The target, large ribosomal subunit protein uL22 from Planctomycetota: MSRFESKVRYHRGSPRKARLIADLVRGKSVDQALNLLTFSPKRAADNVRKALAAAIADAEQFEADVTKLVVSLSTVDEGPTMKRFQPKDRGRAHPIMKRSSHITIGVEERSAGRKRGSR

The starting minibinder, 89 residues long: GGIMLFAEYKGKNLALYVNDKGKYLIYDGEEWRKATEEEKDIFKDELEDVMSDPEYDASYQEAVIEYLRENYPEEYEEFLKKLEELENE

Modelled complex:
Amino acid sequence: MSRFESKVRYHRGSPRKARLIADLVRGKSVDQALNLLTFSPKRAADNVRKALAAAIADAEQFEADVTKLVVSLSTVDEGPTMKRFQPKDRGRAHPIMKRSSHITIGVEERSAGRKRGSR
Amino acid sequence: GGIMLFAEYKGKNLALYVNDKGKYLIYDGEEWRKATEEEKDIFKDELEDVMSDPEYDASYQEAVIEYLRENYPEEYEEFLKKLEELENE
Repeated sequence: MSRFESKVRYHRGSPRKARLIADLVRGKSVDQALNLLTFSPKRAADNVRKALAAAIADAEQFEADVTKLVVSLSTVDEGPTMKRFQPKDRGRAHPIMKRSSHITIGVEERSAGRKRGSR
Repeated sequence: GGIMLFAEYKGKNLALYVNDKGKYLIYDGEEWRKATEEEKDIFKDELEDVMSDPEYDASYQEAVIEYLRENYPEEYEEFLKKLEELENE
């Protein structure tokens, strides 16, 4: 089975917060993942949904059965952190750190039989 | 005037400088040199934010450059040499 991947680079948000969303959807069916992302209020959920939609579209183009797709890859890497530097002559106290993330989502077809164990 | 931006990425301190003719230099953690397209992309959103921020004018950029000159003189002299080379192209 092929894995279909998509990456969103330079998501403006901390990797720690983005990882919470990535962890939430890992292992879920794409339907479950989309539902969870819809109810999440975090900024990262929009970018995870975008990456997931792109991976699903790739899978559809290769005629994968969307009803069998699961999120098999959901990772966050640290992106650049911008540092807005305040010269001391301006009297401003603290630098502003703007963190970013790279979000990778992959989907693949689930093996038959994965639906057991649900209550 | 020009714009100097700072970032931390993959354990390195980076600086990007853009002059008013759109020419780019980067400090890659070791040396000043011409920036690659990928390195420019790292800073693209921050550059847009700075260019649109009314609190971030030319006098603020001059103060940042003066700070580098006072506190990082060797890196600043390297920067000046590379900037002259870039502008003479």

The site lay along the target's strands and an adjoining loop, where Pro80, Met82, Phe85 and Pro87 offered nonpolar surfaces among basic residues such as Arg12, Lys83 and Arg84. The binder's first strand paired with the target's backbone at Thr81 and Lys83, its first helix covered the neighboring side chains, and its second helix met the loop. Every structure and outcome here was computed, and none was measured. Each design was built on and compared with the template, meaning the best design so far.

The first design, p.Glu8Asp + p.Phe43Tyr, was a poorer predicted binder than the starting template. Asp8 kept the backbone hydrogen bond to target Thr81, and Tyr43 still rested on target Met82. Farther away, binder Tyr60 lost contact with target Gln86, but neither replacement could be singled out as the cause.

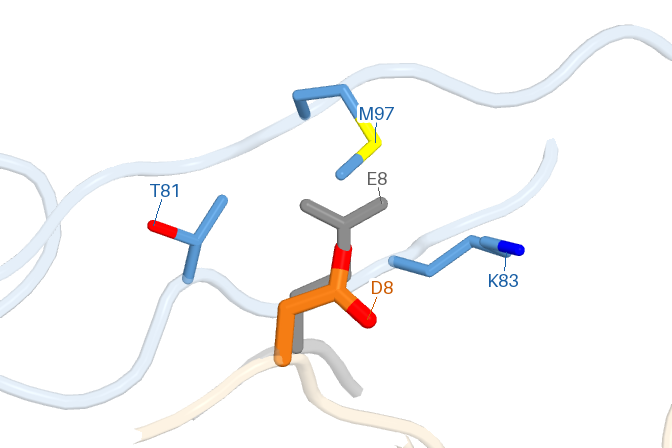
Replacement p.Glu8Asp is shown with the old side chain in gray, the new one in orange, and target Thr81, Lys83 and Met97 in blue. Dashes in these pictures mark polar contacts in a single prediction; the discussion ignores those that don't recur across predictions.

With p.Phe6Ser + p.Asp49Ser, predicted affinity fell sharply. Phe6 on the strand had lain against target Phe85, while Asp49 on the first helix had formed salt bridges with target Arg12 and Lys98. The complex could no longer be modelled reliably. Serine offers neither a ring nor a charge, so either loss may have mattered.

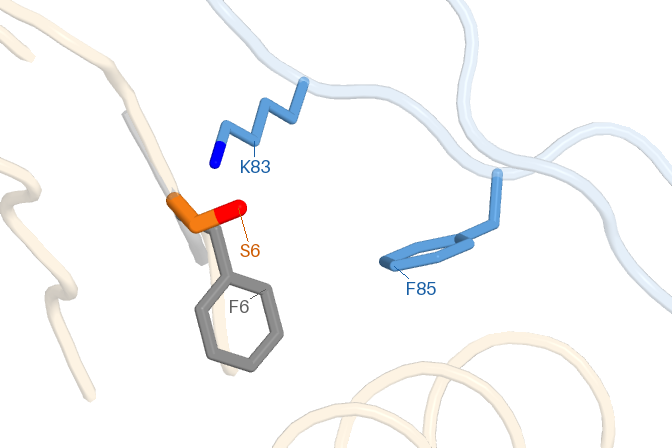
Replacement p.Phe6Ser is shown beside target Lys83 and Phe85.

The pair p.Phe43Trp + p.Tyr60Thr left predicted binding about the same and was not kept. Trp43 stayed on target Met82. On the second helix, Thr60 still touched target Pro87 but lost tyrosine's contact with Gln86 and hydrogen bond to the Phe85 backbone. Binder Tyr9 also lost its hydrogen bond to target His102. New contacts from binder Ile42, Glu46 and Glu55 to target Tyr10, Arg12 and Pro87, respectively, may have compensated.

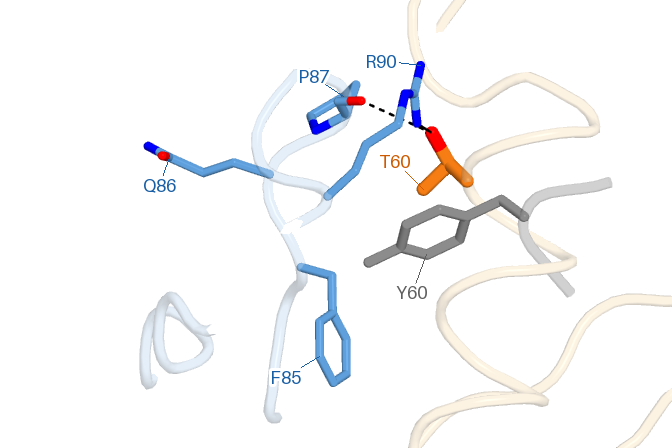
Target Phe85, Gln86, Pro87 and Arg90 are drawn around p.Tyr60Thr.

Replacement p.Tyr9Lys brought a large predicted loss. The strand's tyrosine had covered target Gly79 and Pro80 and hydrogen-bonded to His102. With lysine, the binder's placement became uncertain, plausibly because a flexible, charged chain substitutes poorly for a flat ring.

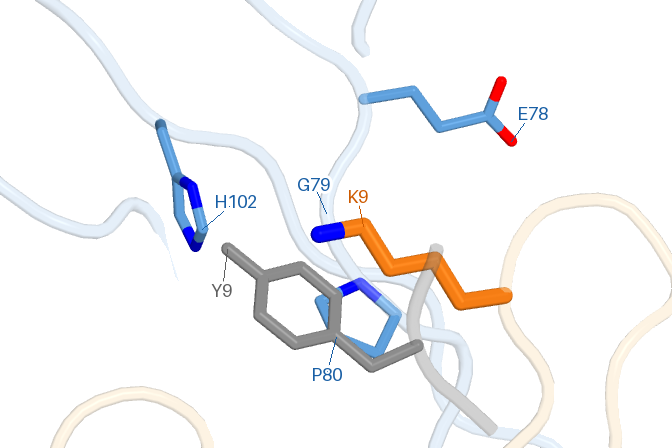
Replacement p.Tyr9Lys is shown with target Glu78, Gly79, Pro80 and His102.

On the first helix, p.Glu46Gln was predicted to impair binding severely. Glu46 had leaned on target Met82 and formed salt bridges with Arg84 and Lys98, and no dependable binding arrangement emerged without it. Glutamine is similar in size but neutral, which pointed to the negative charge as the important feature.

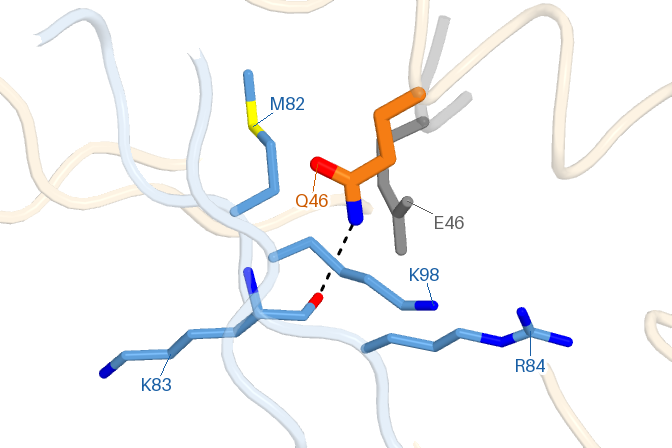
Replacement p.Glu46Gln is shown among target Met82, Lys83, Arg84 and Lys98.

For p.Glu8Lys + p.Tyr9Lys, the predicted effect was strongly negative. The model was too uncertain to show whether binder position 8 still paired with target Thr81. Added positive charge may suit this basic site poorly, but Lys9 alone had already caused a large loss, leaving the role of Lys8 unresolved.

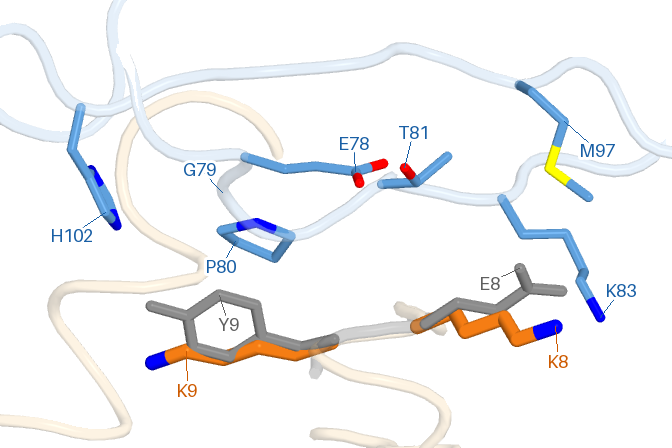
The pair p.Glu8Lys + p.Tyr9Lys is shown near target Pro80, Thr81, Lys83 and His102.

Predicted affinity fell with p.Tyr9His. Histidine preserved the packing against target Gly79 and Pro80 but not the hydrogen bond to His102, and binder Tyr60 lost touch with target Gln86. The smaller ring apparently did only part of tyrosine's job, lacking the reach of its hydroxyl.

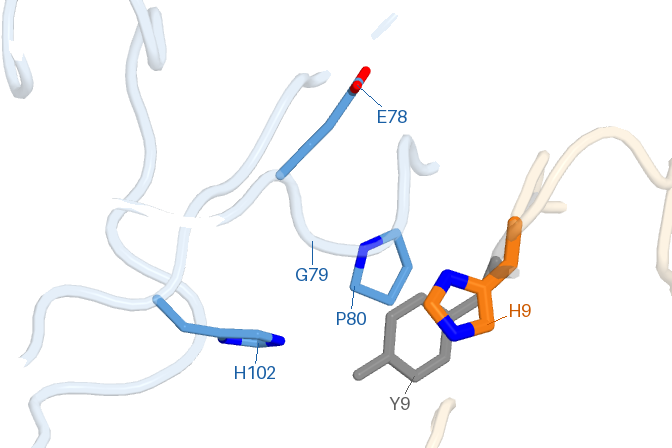
Target Glu78, Gly79, Pro80 and His102 are drawn around p.Tyr9His.

In a binder loop, p.Glu55Arg gave a predicted gain and became the template. Glu55 had made no lasting contact, whereas Arg55 lay against target Pro87, as binder Tyr56 now did too. Binder Asn13 gained a hydrogen bond to target Lys83, and binder Asp49 a salt bridge to target Arg84. Bridges from binder Glu46 and Asp49 to target Lys98 disappeared, as did one from binder Asp53 to target Arg84. Arginine's long side chain may have helped by covering the proline, though the rearranged polar contacts could also have contributed.

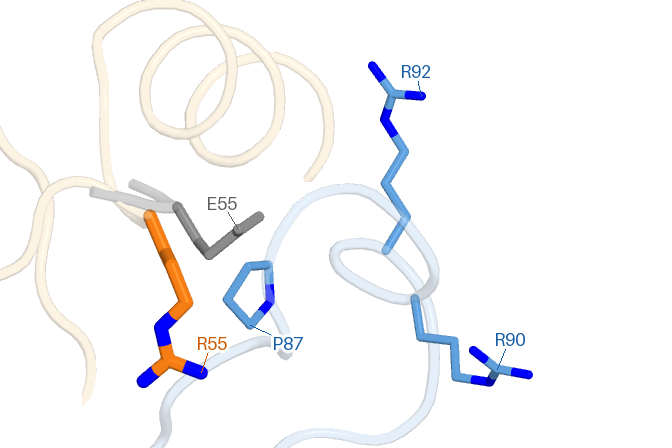
Replacement p.Glu55Arg is shown with target Pro87, Arg90 and Arg92.

On this new template, p.Glu46Arg made a far poorer predicted binder. Glutamate had still touched target Met82 and paired with Arg84, but the arginine design could not be placed with confidence. Repulsion between like charges was a likely reason.

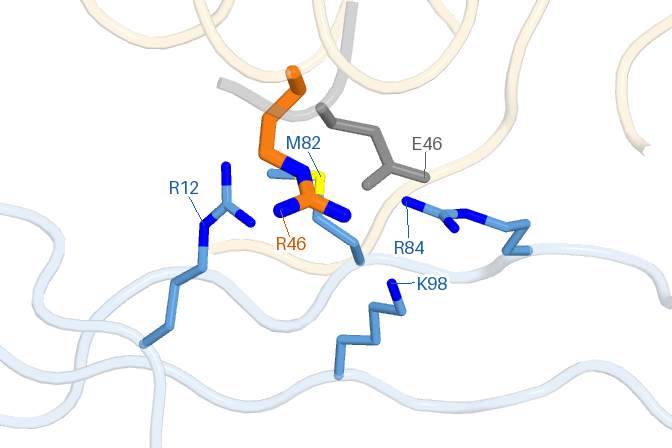
Replacement p.Glu46Arg is laid onto the template's pose, near target Arg12, Met82, Arg84 and Lys98.

The predicted effect of p.Tyr9Met was negative. Methionine reached target Pro80 but gave up the contact with Gly79 and the hydrogen bond to His102. Together with the lysine and histidine results, this suggested that both tyrosine's ring and its hydroxyl were useful.

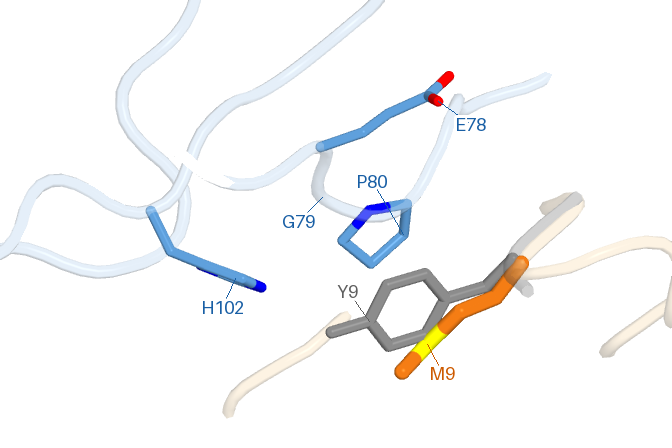
Replacement p.Tyr9Met is shown beside target Glu78, Gly79, Pro80 and His102.

Replacement p.Glu46Asp led to a predicted loss. Aspartate retained both the packing on target Met82 and the salt bridge to Arg84, while binder Asn13 lost its bond to target Lys83. Keeping the charge probably preserved the binding arrangement, with the shorter side chain fitting it less comfortably.

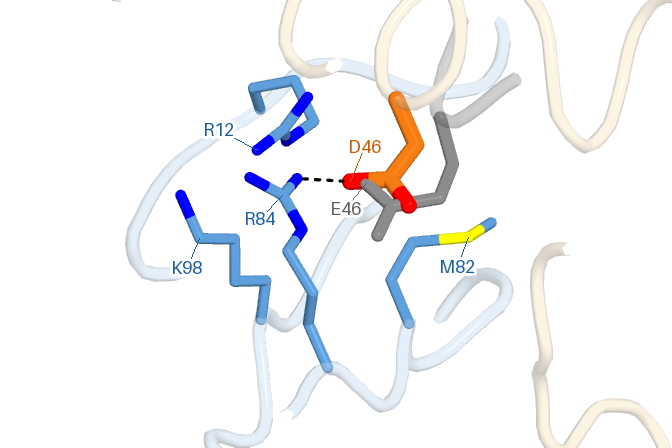
Target Arg12, Met82, Arg84 and Lys98 are drawn around p.Glu46Asp.

With p.Glu46Lys, predicted affinity fell steeply. A positive side chain again replaced the acid beside target Met82 and Arg84, and no trustworthy complex resulted. Of the residues tried at this position, only the acidic ones supported a well-defined interface.

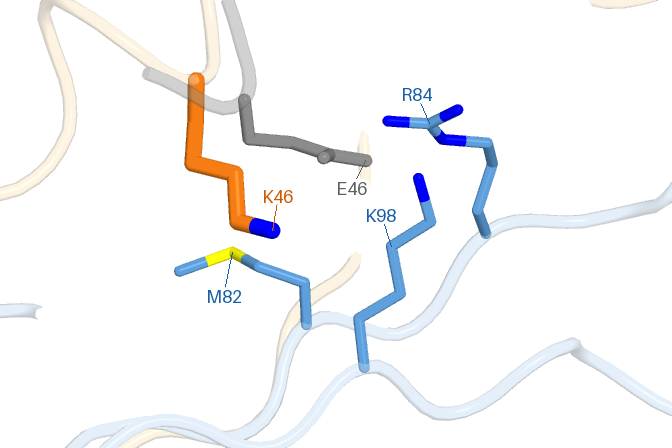
Replacement p.Glu46Lys is overlaid on the template's pose, beside target Met82, Arg84 and Lys98.

The design p.Ala7Val + p.Ala63Ser was predicted to impair binding greatly. On the strand, Ala7 had touched only target Met82, while Val7 also met Pro80 and Thr81. On the second helix, Ser63 reached target Arg90, where the template's alanine had no steady partner. However, binder Glu8 lost its packing and salt bridge with target Lys83. Branched valine may have crowded the paired strands, but it was never tested alone.

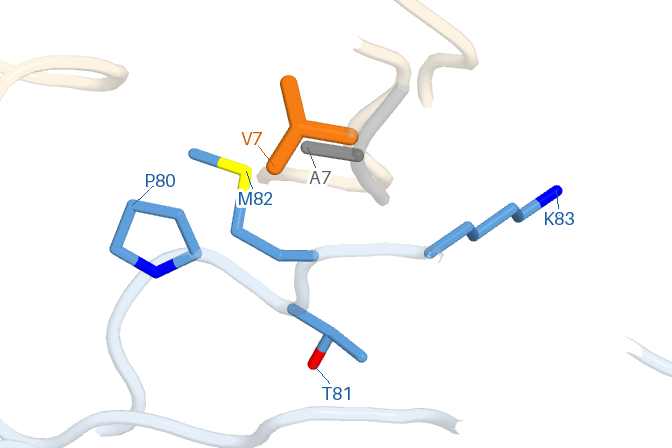
Replacement p.Ala7Val is shown with target Pro80, Thr81, Met82 and Lys83.

Replacement p.Phe6Pro produced a poorer predicted binder. The backbone hydrogen bond to target Lys83 survived, as did packing on Lys83 and Phe85, so the contacts did not explain the result. Proline's restricted backbone generally suits strands poorly and may have introduced strain.

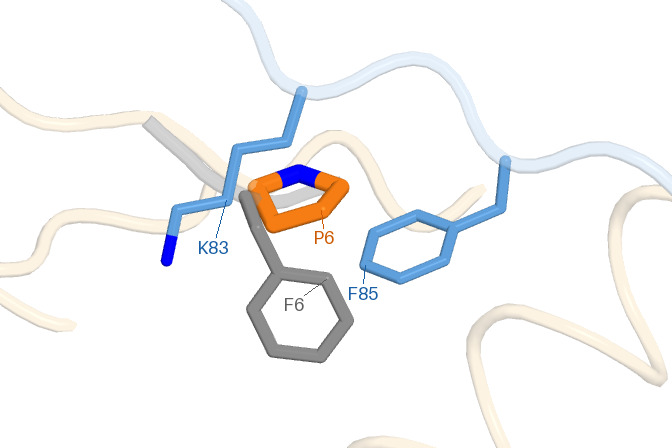
Target Lys83 and Phe85 are drawn beside p.Phe6Pro.

On the first helix, p.Asp41Val had an essentially neutral predicted effect and was not carried forward. Aspartate had only grazed target Arg9 and Tyr10, whereas valine settled against Tyr10. That added nonpolar contact may simply have balanced the removal of an acid near an arginine.

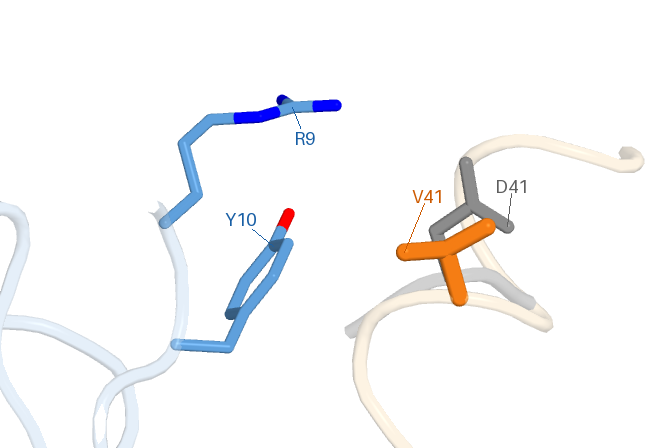
Replacement p.Asp41Val is shown next to target Arg9 and Tyr10.

One position along, p.Ile42Gln resulted in a predicted loss. Glutamine still lay against target Tyr10 and Pro80, and binder Glu38 gained a hydrogen bond to that tyrosine. Target Lys83, however, lost its packing with binder Phe6 and its hydrogen bond with binder Asn13. A polar amide probably matched the two target rings less well than isoleucine had.

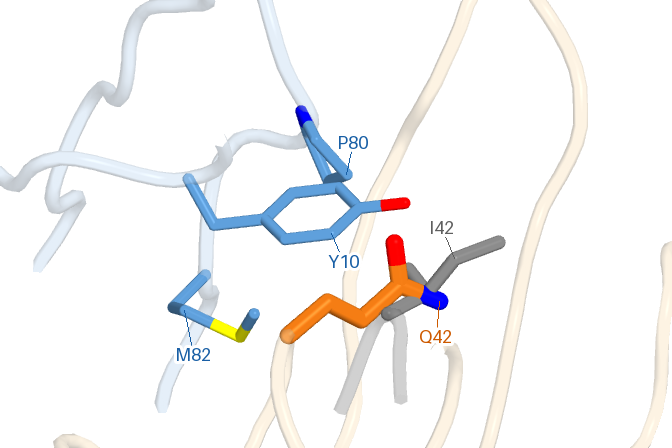
Replacement p.Ile42Gln is shown among target Tyr10, Pro80 and Met82.

With p.Asp45His + p.Tyr72Asn, predicted affinity rose, and both replacements were kept. On the first helix, Asp45 had merely brushed target Tyr10 and Arg12, while His45 packed against Arg12. Binder loop position 72 made no steady target contact before or after, and binder Asn13 lost its bond to target Lys83. A histidine ring lying against arginine was a plausible source of the gain, but an indirect effect of Asn72 could not be excluded.

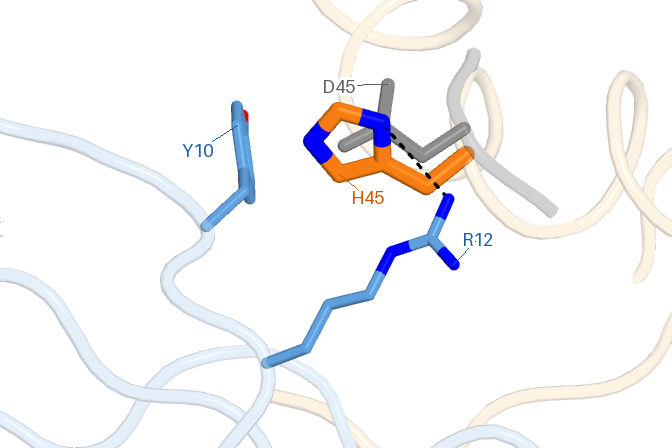
Replacement p.Asp45His is shown beside target Tyr10 and Arg12.

The best design overall thus carried p.Asp45His + p.Glu55Arg + p.Tyr72Asn. It was a far better predicted binder than the starting design, with a confidently modelled interface.

Its sequence: GGIMLFAEYKGKNLALYVNDKGKYLIYDGEEWRKATEEEKDIFKHELEDVMSDPRYDASYQEAVIEYLRENNPEEYEEFLKKLEELENE

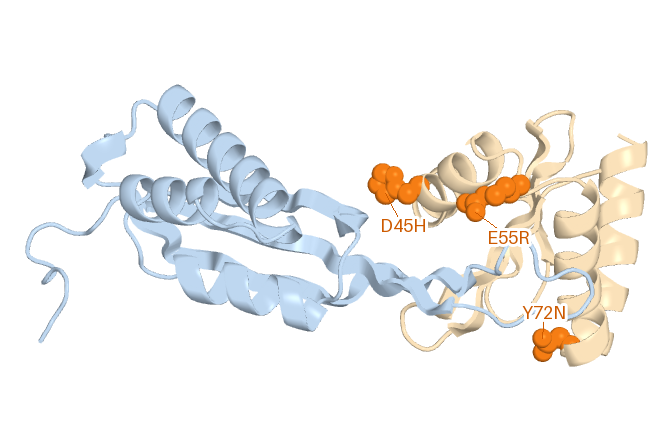
The whole final complex is shown with the target in pale blue, the binder in pale orange, and the side chains changed from the start as orange spheres.

Against this target, the predictions favored a binder strand at positions 6 to 9 that paired with the backbone of target Thr81 and Lys83. Its preferred side chains were an aromatic Phe6 against target Phe85 and a Tyr9 that both covered target Gly79 and Pro80 and reached His102. A small Ala7 and an acidic Glu8 also seemed worth keeping, although both were changed only in pairs.

On the first helix, the predictions favored a negative charge at position 46 facing target Arg84, with glutamate ahead of aspartate. Around it, binder Ile42 and Phe43 provided nonpolar cover for target Tyr10, Pro80 and Met82, and binder Asp49 bridged target Arg12 and Arg84. Binder Tyr56, Tyr60, Val64 and Tyr67 met the target loop at Phe85 or Pro87. Predicted gains accompanied new packing by binder Arg55 on target Pro87 and, less certainly, by binder His45 on target Arg12, although extra contacts elsewhere did not guarantee improvement. The choices to avoid in the binder, according to these predictions, were a neutral or positive residue at 46, loss of the tyrosine at 9, proline at 6 and a polar side chain such as glutamine at 42.